# Reading a Binder Interface on DltE, Round by Round

The target is the putative oxidoreductase DltE, from Bacteroidota.

Target sequence: MINVTSGLAFVPYTKVPVYSATKAFFHSFTLSLQYLLQSKNIEVIEIIPPALNTDLGGKGLHDAAPPVSDFIQAIFNQLQAGKTELTFSFSEVLVKANPEELKSAFQRLNPS

Starting binder: QRLRDRRVYDGGPSFADDVTRLLGDPEAARALRAIFAAFLASFPPSAQDREIVRRLREEFRRRFPSQ

Predicted starting complex, target first:
Amino acid sequence: MINVTSGLAFVPYTKVPVYSATKAFFHSFTLSLQYLLQSKNIEVIEIIPPALNTDLGGKGLHDAAPPVSDFIQAIFNQLQAGKTELTFSFSEVLVKANPEELKSAFQRLNPS
Amino acid sequence: QRLRDRRVYDGGPSFADDVTRLLGDPEAARALRAIFAAFLASFPPSAQDREIVRRLREEFRRRFPSQ
Repeated sequence: MINVTSGLAFVPYTKVPVYSATKAFFHSFTLSLQYLLQSKNIEVIEIIPPALNTDLGGKGLHDAAPPVSDFIQAIFNQLQAGKTELTFSFSEVLVKANPEELKSAFQRLNPS
Repeated sequence: QRLRDRRVYDGGPSFADDVTRLLGDPEAARALRAIFAAFLASFPPSAQDREIVRRLREEFRRRFPSQ
């Protein structure tokens, strides 16, 4: 099982608050499924995309969106390495961020 | 090999149906369908989400062709 969530699960975009909440829900439920489906020998893998063009609508987090092809290559490299949490570019920063870093990222994505 | 038998989800009805089958919990199934129906009716998957899922499925087919 491979679930595609978003960096918006970690830092919401307040111009799309319900969409950001759906990604937070899907991320949280994916973590539960990783545990619950172990007993059935089903691996659950999460792919956490960043903005791959200008689409995060964010300012200060992304100066230029990377091409989708670079994202796909990075995902398959991580799959071959046996990872279950697959990230790229700014989504890697978000999943590794501590609470203060997430607060800073929120303010940059959602200025004044 | 684990990469041959993958299914890719961005949420929605097929995810709810598959989770219901895998967990064997009909109460969870009703809750998931209600939640995803409300989310999808108001906020469908983005163009980026659809493109990512399409590209992943294509690349899986290329690297791990099924018989």

Every structure and every binding outcome in this talk is computed; nothing here has been measured at the bench.

## The first strand and the helices around it

Round one is Y9I + F39T, made on the starting design, our first running best. The Y9I + F39T mutant should, by prediction, bind the target less avidly than the running best, so it is set aside. Binder Tyr9, on the first strand, rests on target Met1 and makes backbone H-bonds with Ile2 and Val4. Isoleucine keeps all of that. Phe39, on the binder's second helix, touches target Thr22 and Phe25; threonine keeps only Thr22. The smaller side chain probably cannot cover Phe25, though the pair doesn't show which mutation costs more.

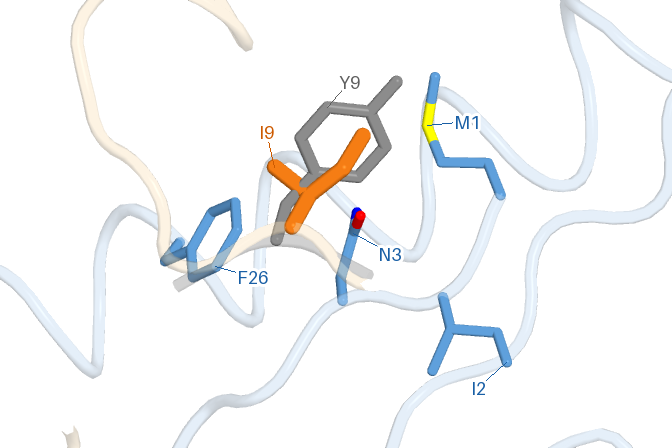
Y9I beside target residues Met1, Ile2, Asn3 and Phe26, with the old side chain gray, the new one orange and the target blue. These views use one predicted model apiece and draw its polar contacts as dashes; a bond that most other predictions lack is treated as absent in the text.

Round two is V8A + F60L. After V8A + F60L, the binder is predicted to hold on to the target more loosely than the running best does, and the starting design stays. Binder Val8, on the strand, only grazes target Ile2 and Val4. Phe60, on the third helix, covers Ile2, Phe76 and Leu79. The model can't place this variant reliably, so its new contacts are unknown. Both replacements are smaller, which may leave greasy surface less well covered.

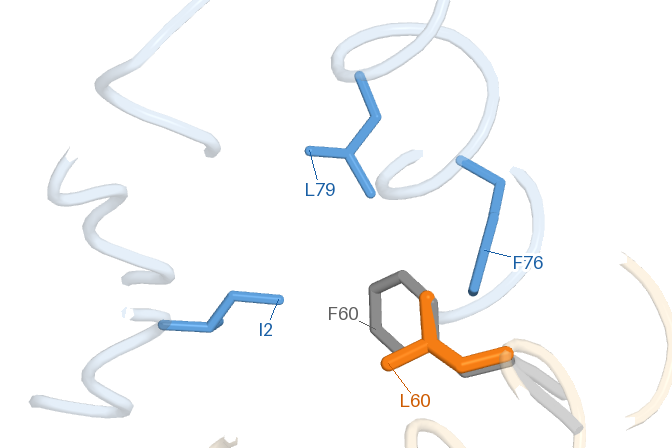
F60L beside target residues Ile2, Phe76 and Leu79.

Round three is L22E + I52V. For L22E + I52V, the model expects binding to hold, roughly level with the running best, which doesn't change. Binder Leu22, on the first helix, meets target Leu37 and Ile42, and glutamate still touches both. Ile52, on the third helix, touches Pro49, Leu52 and Phe71; valine keeps only Phe71, presumably because it is shorter. Nearby, binder Glu51 picks up target Thr54.

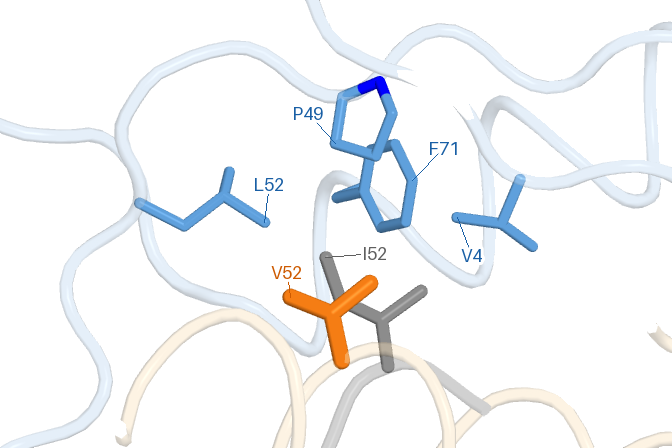
I52V beside target residues Val4, Pro49, Leu52 and Phe71.

## The start of the third helix and the loop before it

Round four is Q48N + D49S. Re: Q48N + D49S on this binder — it is predicted to bind the target far more loosely, and the starting design stays. Both residues open the third helix. Binder Gln48 H-bonds to the backbone of target Pro50 and Leu52 and lies against Leu52. Asp49 H-bonds to Tyr19 and forms a salt bridge with Lys23. The variant has no dependable pose, but serine carries no charge, so it cannot replace that salt bridge. That may be part of the loss.

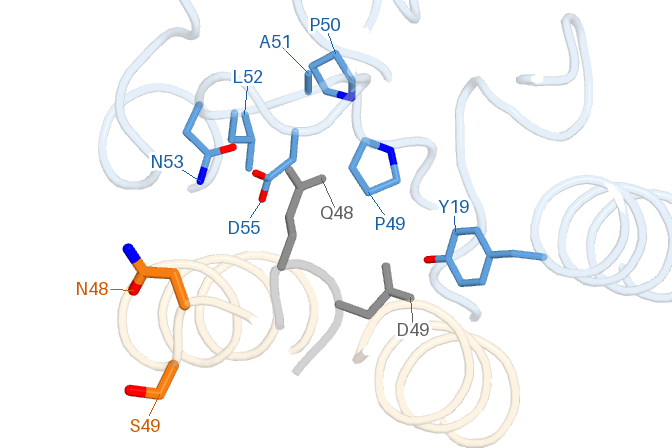
Q48N and D49S laid onto the earlier design's pose, beside target residues Tyr19, Pro49, Pro50, Ala51, Leu52, Asn53 and Asp55.

Round five is F43Y + F64Y. In the predictions, F43Y + F64Y seems to enhance affinity, and this double mutant becomes the running best. Binder residue 43 sits in the loop before the third helix, against target Val18 and Tyr19, and tyrosine keeps both contacts. Residue 64, in the loop after that helix, goes from grazing target Phe76 to resting on it. Tyrosine keeps the aromatic ring and adds a hydroxyl, which may suit these partly exposed spots. Binder Val53 also gains target Val4. The two mutations arrive together, so neither gets sole credit.

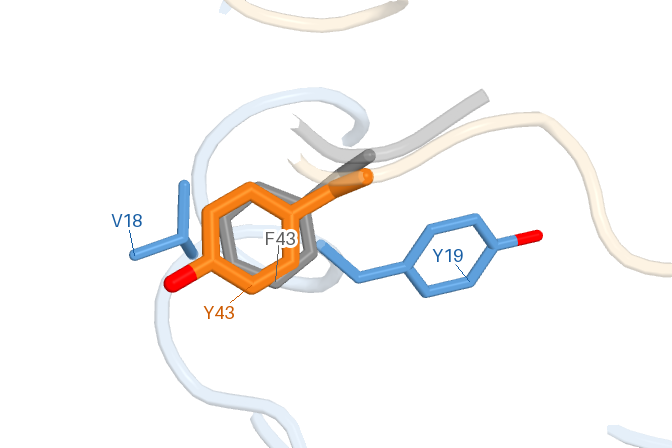
F43Y beside target residues Val18 and Tyr19.

Round six is L22M + F39L. Put simply, L22M + F39L is predicted to make this binder stick to the target just as before, and the round-five design stays. On the first helix, Met22 keeps target Leu37 and Ile42 and adds Met1. On the second, Leu39 keeps Thr22 but gives up Phe25, and binder Tyr64 loses its contact with Phe76. Gains and losses may simply cancel.

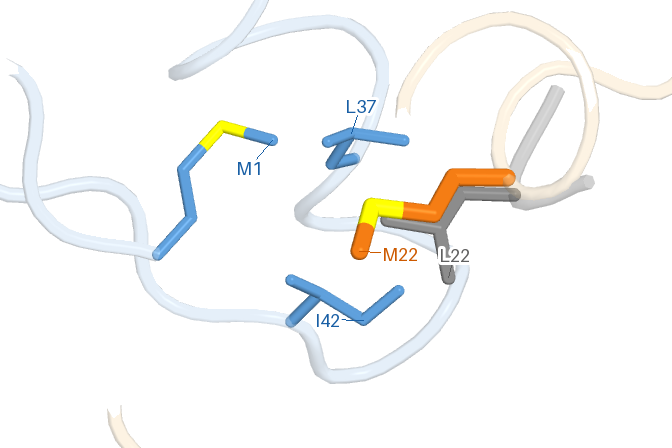
L22M beside target residues Met1, Leu37 and Ile42.

## Around Met1 and the greasy helix behind it

Round seven is Y9I + F60I. The Y9I + F60I mutant should, by prediction, bind the target far less avidly than the running best, which stays. Before the change, binder Tyr9 rests on target Met1, with its backbone bonded to Ile2 and Val4, while Phe60 covers Ile2, Phe76 and Leu79. No reliable pose exists for the variant. Both mutations trade an aromatic ring for a smaller aliphatic chain, so lost coverage is a fair guess, but the blame can't be divided.

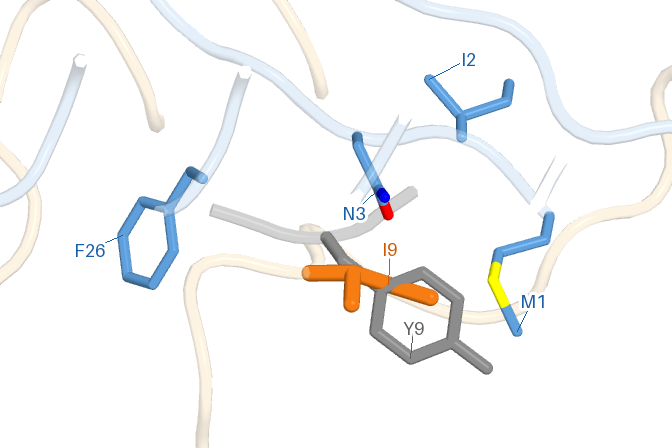
Y9I beside target residues Met1, Ile2, Asn3 and Phe26.

Round eight is Y9R + V19I. After Y9R + V19I, the binder is predicted to hold on to the target far more loosely than the running best does, so nothing carries forward. Tyr9 is the strand residue on target Met1; Val19, on the binder's first helix, sits against target Phe29 and Leu33. Again the pose is unreliable. Arginine brings a positive charge to a spot beside greasy Met1, which is probably unfavorable, though V19I could also contribute.

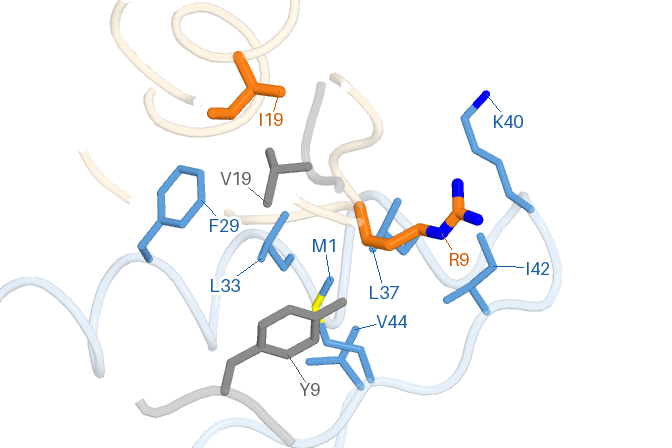
Y9R and V19I laid onto the earlier design's pose, beside target residues Met1, Phe29, Leu33, Leu37, Lys40, Ile42 and Val44.

Round nine is F39H + Y43W. For F39H + Y43W, the model expects binding to hold, and the running best is unchanged. On the second helix, His39 keeps target Thr22 and swaps Phe25 for Tyr19. In the loop, Trp43 loses its steady contacts with Val18 and Tyr19. Binder Ile35, Ser42 and Pro45 pick up Thr22, Tyr19 and Val16, while Arg2 lets go of Gly82 and the Lys83 backbone, and Val19 lets go of Leu33. The shifts may offset one another.

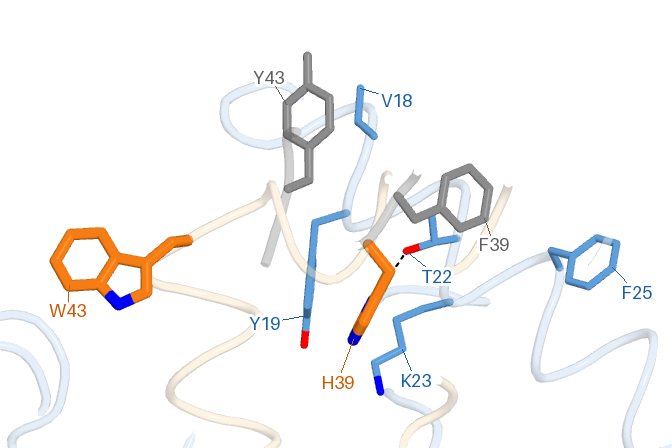
F39H and Y43W beside target residues Val18, Tyr19, Thr22, Lys23 and Phe25.

Round ten is L3M + Y9K. Re: L3M + Y9K on this binder — it is predicted to bind the target more loosely, and the running best stays. Lys9 keeps the backbone H-bonds with target Ile2 and Val4 but trades Met1 for Asn3. A charged lysine is likely a poorer partner for Met1 than tyrosine's ring. In the loop before the strand, Met3 loses target Leu79, and neighboring Arg2 loses Gly82 and its H-bonds to the backbone of Leu79 and Lys83. Binder Asp5 gains a backbone H-bond with Met1.

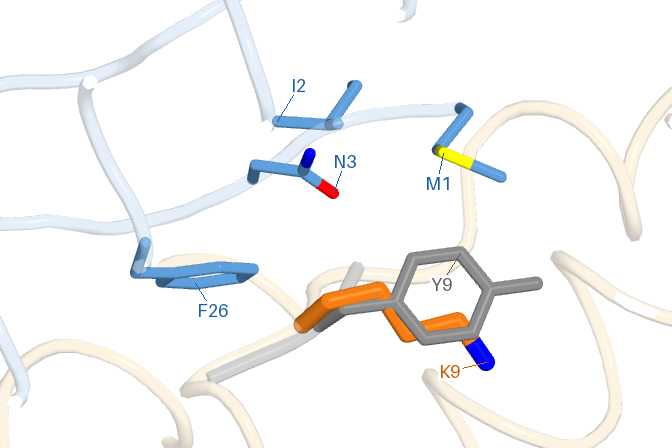
Y9K beside target residues Met1, Ile2, Asn3 and Phe26.

Round eleven is R6A + F15G. In the predictions, R6A + F15G seems to diminish affinity, and the running best stays. Binder Phe15, on the first helix, fills the space between target Met1, Phe26, Phe29 and Leu33. Glycine has no side chain to do that, and all four contacts go. Ala6, in the loop before the strand, still touches Ile2 but loses arginine's salt bridge with Glu43. Either loss could plausibly hurt.

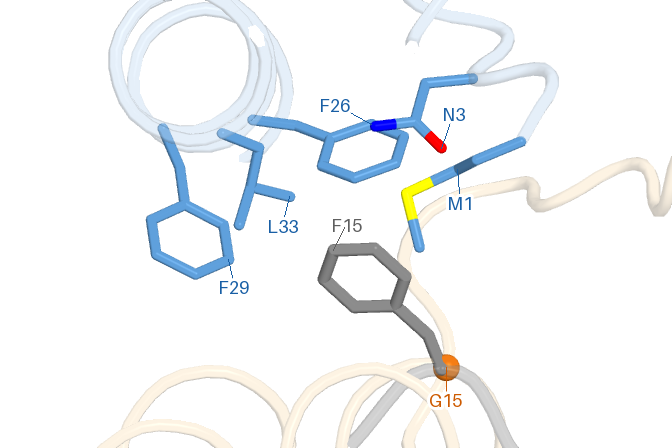
F15G beside target residues Met1, Asn3, Phe26, Phe29 and Leu33.

Round twelve is Y9I + F15I. Put simply, Y9I + F15I is predicted to make this binder stick to the target much less tightly, and the running best stays. Two aromatic residues that share target Met1 change at once: Tyr9 on the strand and Phe15 on the first helix, which also reaches Phe26, Phe29 and Leu33. The variant's pose is unreliable. Isoleucine is greasy but lacks a ring, so it may not fill the same space.

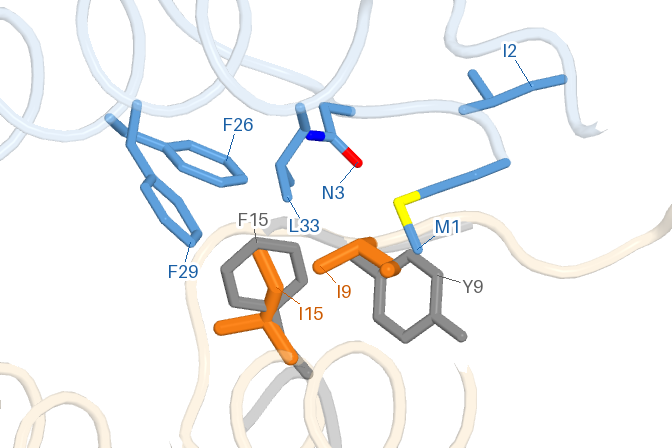
Y9I and F15I beside target residues Met1, Ile2, Asn3, Phe26, Phe29 and Leu33.

## The Ile2 and Phe76 patch, and across to Thr22

Round thirteen is F39S + F60L. The F39S + F60L mutant should, by prediction, bind the target more avidly than the running best, and it takes over that place. On the second helix, Ser39 drops target Phe25 but keeps Thr22 and adds an H-bond to it; a small polar residue plausibly suits threonine. On the third helix, Leu60 keeps Ile2 and Phe76 and drops Leu79. Binder Ser42 now touches Val18 and H-bonds to the backbone of Tyr19, and Ile35 reaches Thr22. Some contacts of Arg6, Leu23 and Phe36 disappear. F60L also appeared in round two's weaker pair, so its own effect stays open.

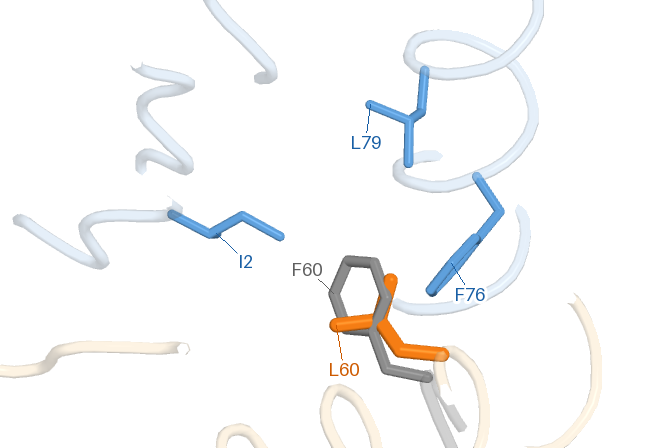
F60L beside target residues Ile2, Phe76 and Leu79.

Round fourteen is V8I + L60F. After V8I + L60F, the binder is predicted to hold on to the target more loosely than the running best does, so Val8 and Leu60 stay. Ile8, on the strand, still touches target Ile2. Phe60 keeps Ile2 and Phe76 and adds Ile47 and Leu79. More contact, weaker prediction: the contacts don't explain this one.

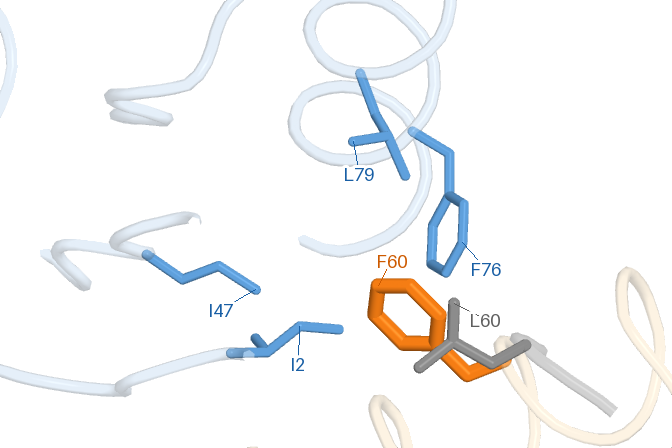
L60F beside target residues Ile2, Ile47, Phe76 and Leu79.

Round fifteen is R6Q + V19H. For R6Q + V19H, the model expects binding to fall a long way, and the running best stays. Gln6, in the loop before the strand, gains an H-bond to the backbone of target Met1 and a firmer contact with Ile2. His19, on the first helix, touches Met1 and Leu33 as well as Phe29. Polar histidine is probably uncomfortable among such greasy neighbors, despite the added contacts.

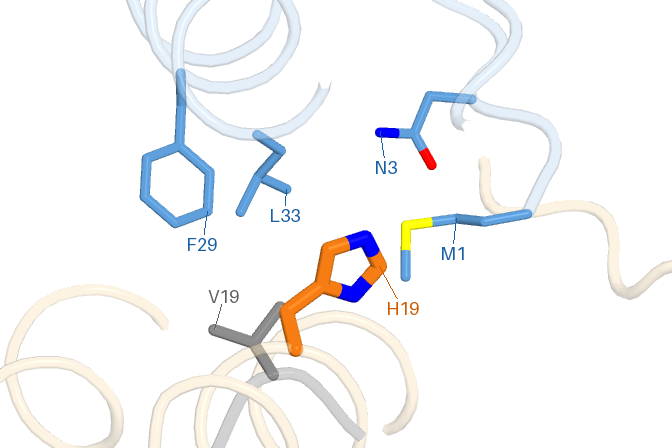
V19H beside target residues Met1, Asn3, Phe29 and Leu33.

## The helical face and the outer loops

Round sixteen is L23F + E51D. Re: L23F + E51D on this binder — it is predicted to bind the target more loosely, and the running best stays. Phe23, on the first helix, keeps target Leu33 and adds Leu36 and Leu37. Asp51, on the third, is one carbon shorter than glutamate and only grazes Val68. That small loss hardly seems enough, so the cause remains unclear.

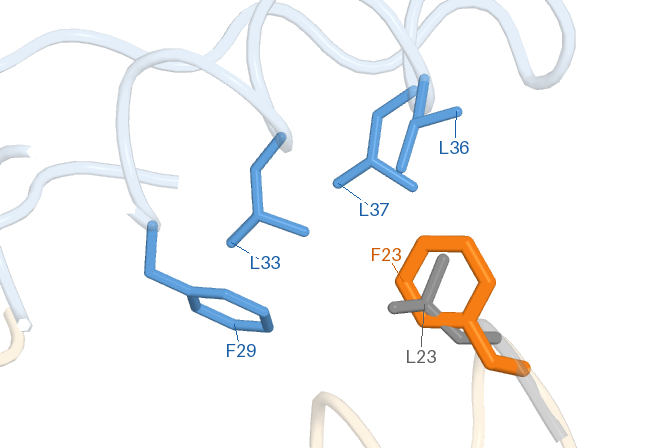
L23F beside target residues Phe29, Leu33, Leu36 and Leu37.

Round seventeen is G11M + Y64V. In the predictions, G11M + Y64V seems to leave affinity intact, and the running best stays. Met11, in the loop before the first helix, settles on target Thr22 and Phe26, where glycine merely grazed Phe26. Val64 loses tyrosine's faint touch on Phe76 and Gln80. Binder Arg6 regains its salt bridge with Glu43, while Ser42 loses its H-bond to the Tyr19 backbone. Again, the changes may balance.

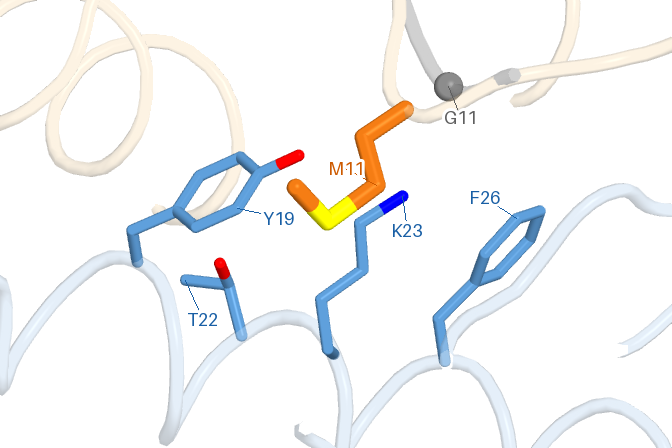
G11M beside target residues Tyr19, Thr22, Lys23 and Phe26.

Round eighteen is T20E + I35V. Put simply, T20E + I35V is predicted to make this binder stick to the target more tightly, and it becomes the running best. Residue 20, on the first helix, has no steady target contact before or after. Val35, on the second, keeps both Thr22 and Phe25 despite being smaller. Binder Phe15 gains target Asn3. These contacts say little about why the prediction improves, or which mutation matters.

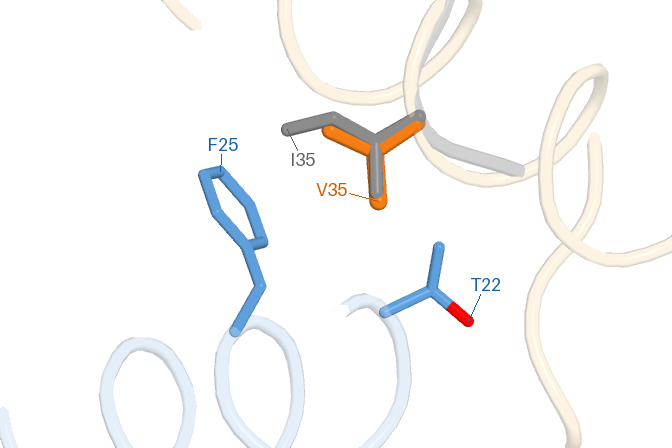
I35V beside target residues Thr22 and Phe25.

That was the last round, so this is the overall best design. It carries T20E, I35V, F39S, F43Y, F60L and F64Y, and is predicted to bind far better than the start.

Final binder: QRLRDRRVYDGGPSFADDVERLLGDPEAARALRAVFAASLASYPPSAQDREIVRRLREELRRRYPSQ

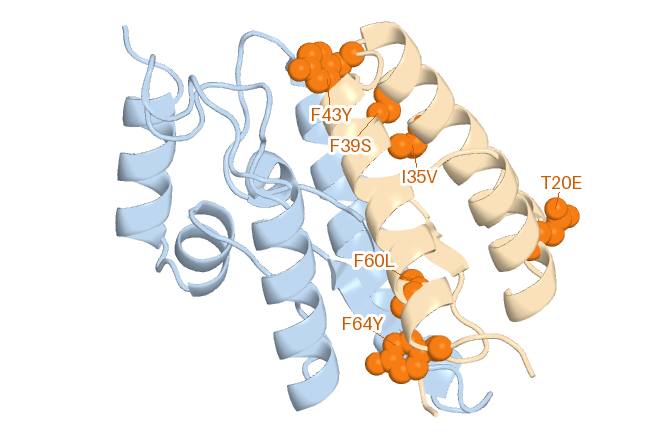
The whole final complex, with the target pale blue, the binder pale orange and the side chains that differ from the start as orange spheres.

## What this target wants from a binder

The predictions favor an aromatic, greasy center. Binder Phe15 sits among target Met1, Phe26, Phe29 and Leu33, and both its replacements, glycine and isoleucine, came with losses. Tyr9, on Met1, looks similar: isoleucine, arginine and lysine all appeared in weaker pairs. Val19 is best left a small greasy residue, since isoleucine and histidine each came with a large drop. All of these had partners, so the evidence is suggestive rather than clean.

At the start of the third helix, keep Gln48 and Asp49, which offer H-bonds and a negative charge for target Lys23. Losing both together is predicted to be costly.

Other positions are more forgiving. Residue 39 needs no aromatic ring: serine came with a gain beside Thr22, and leucine and histidine held level. Tyrosine at 43 came with a gain. Residue 22 tolerates methionine and even glutamate. Residue 60 should stay greasy, but whether leucine or phenylalanine suits it seems to depend on the changes around it.

Avoid charge at position 9, histidine at 19 and an empty space at 15. And don't simply chase contacts: several variants gained them and still slipped in the predictions. Whether any of these designs really binds remains unknown.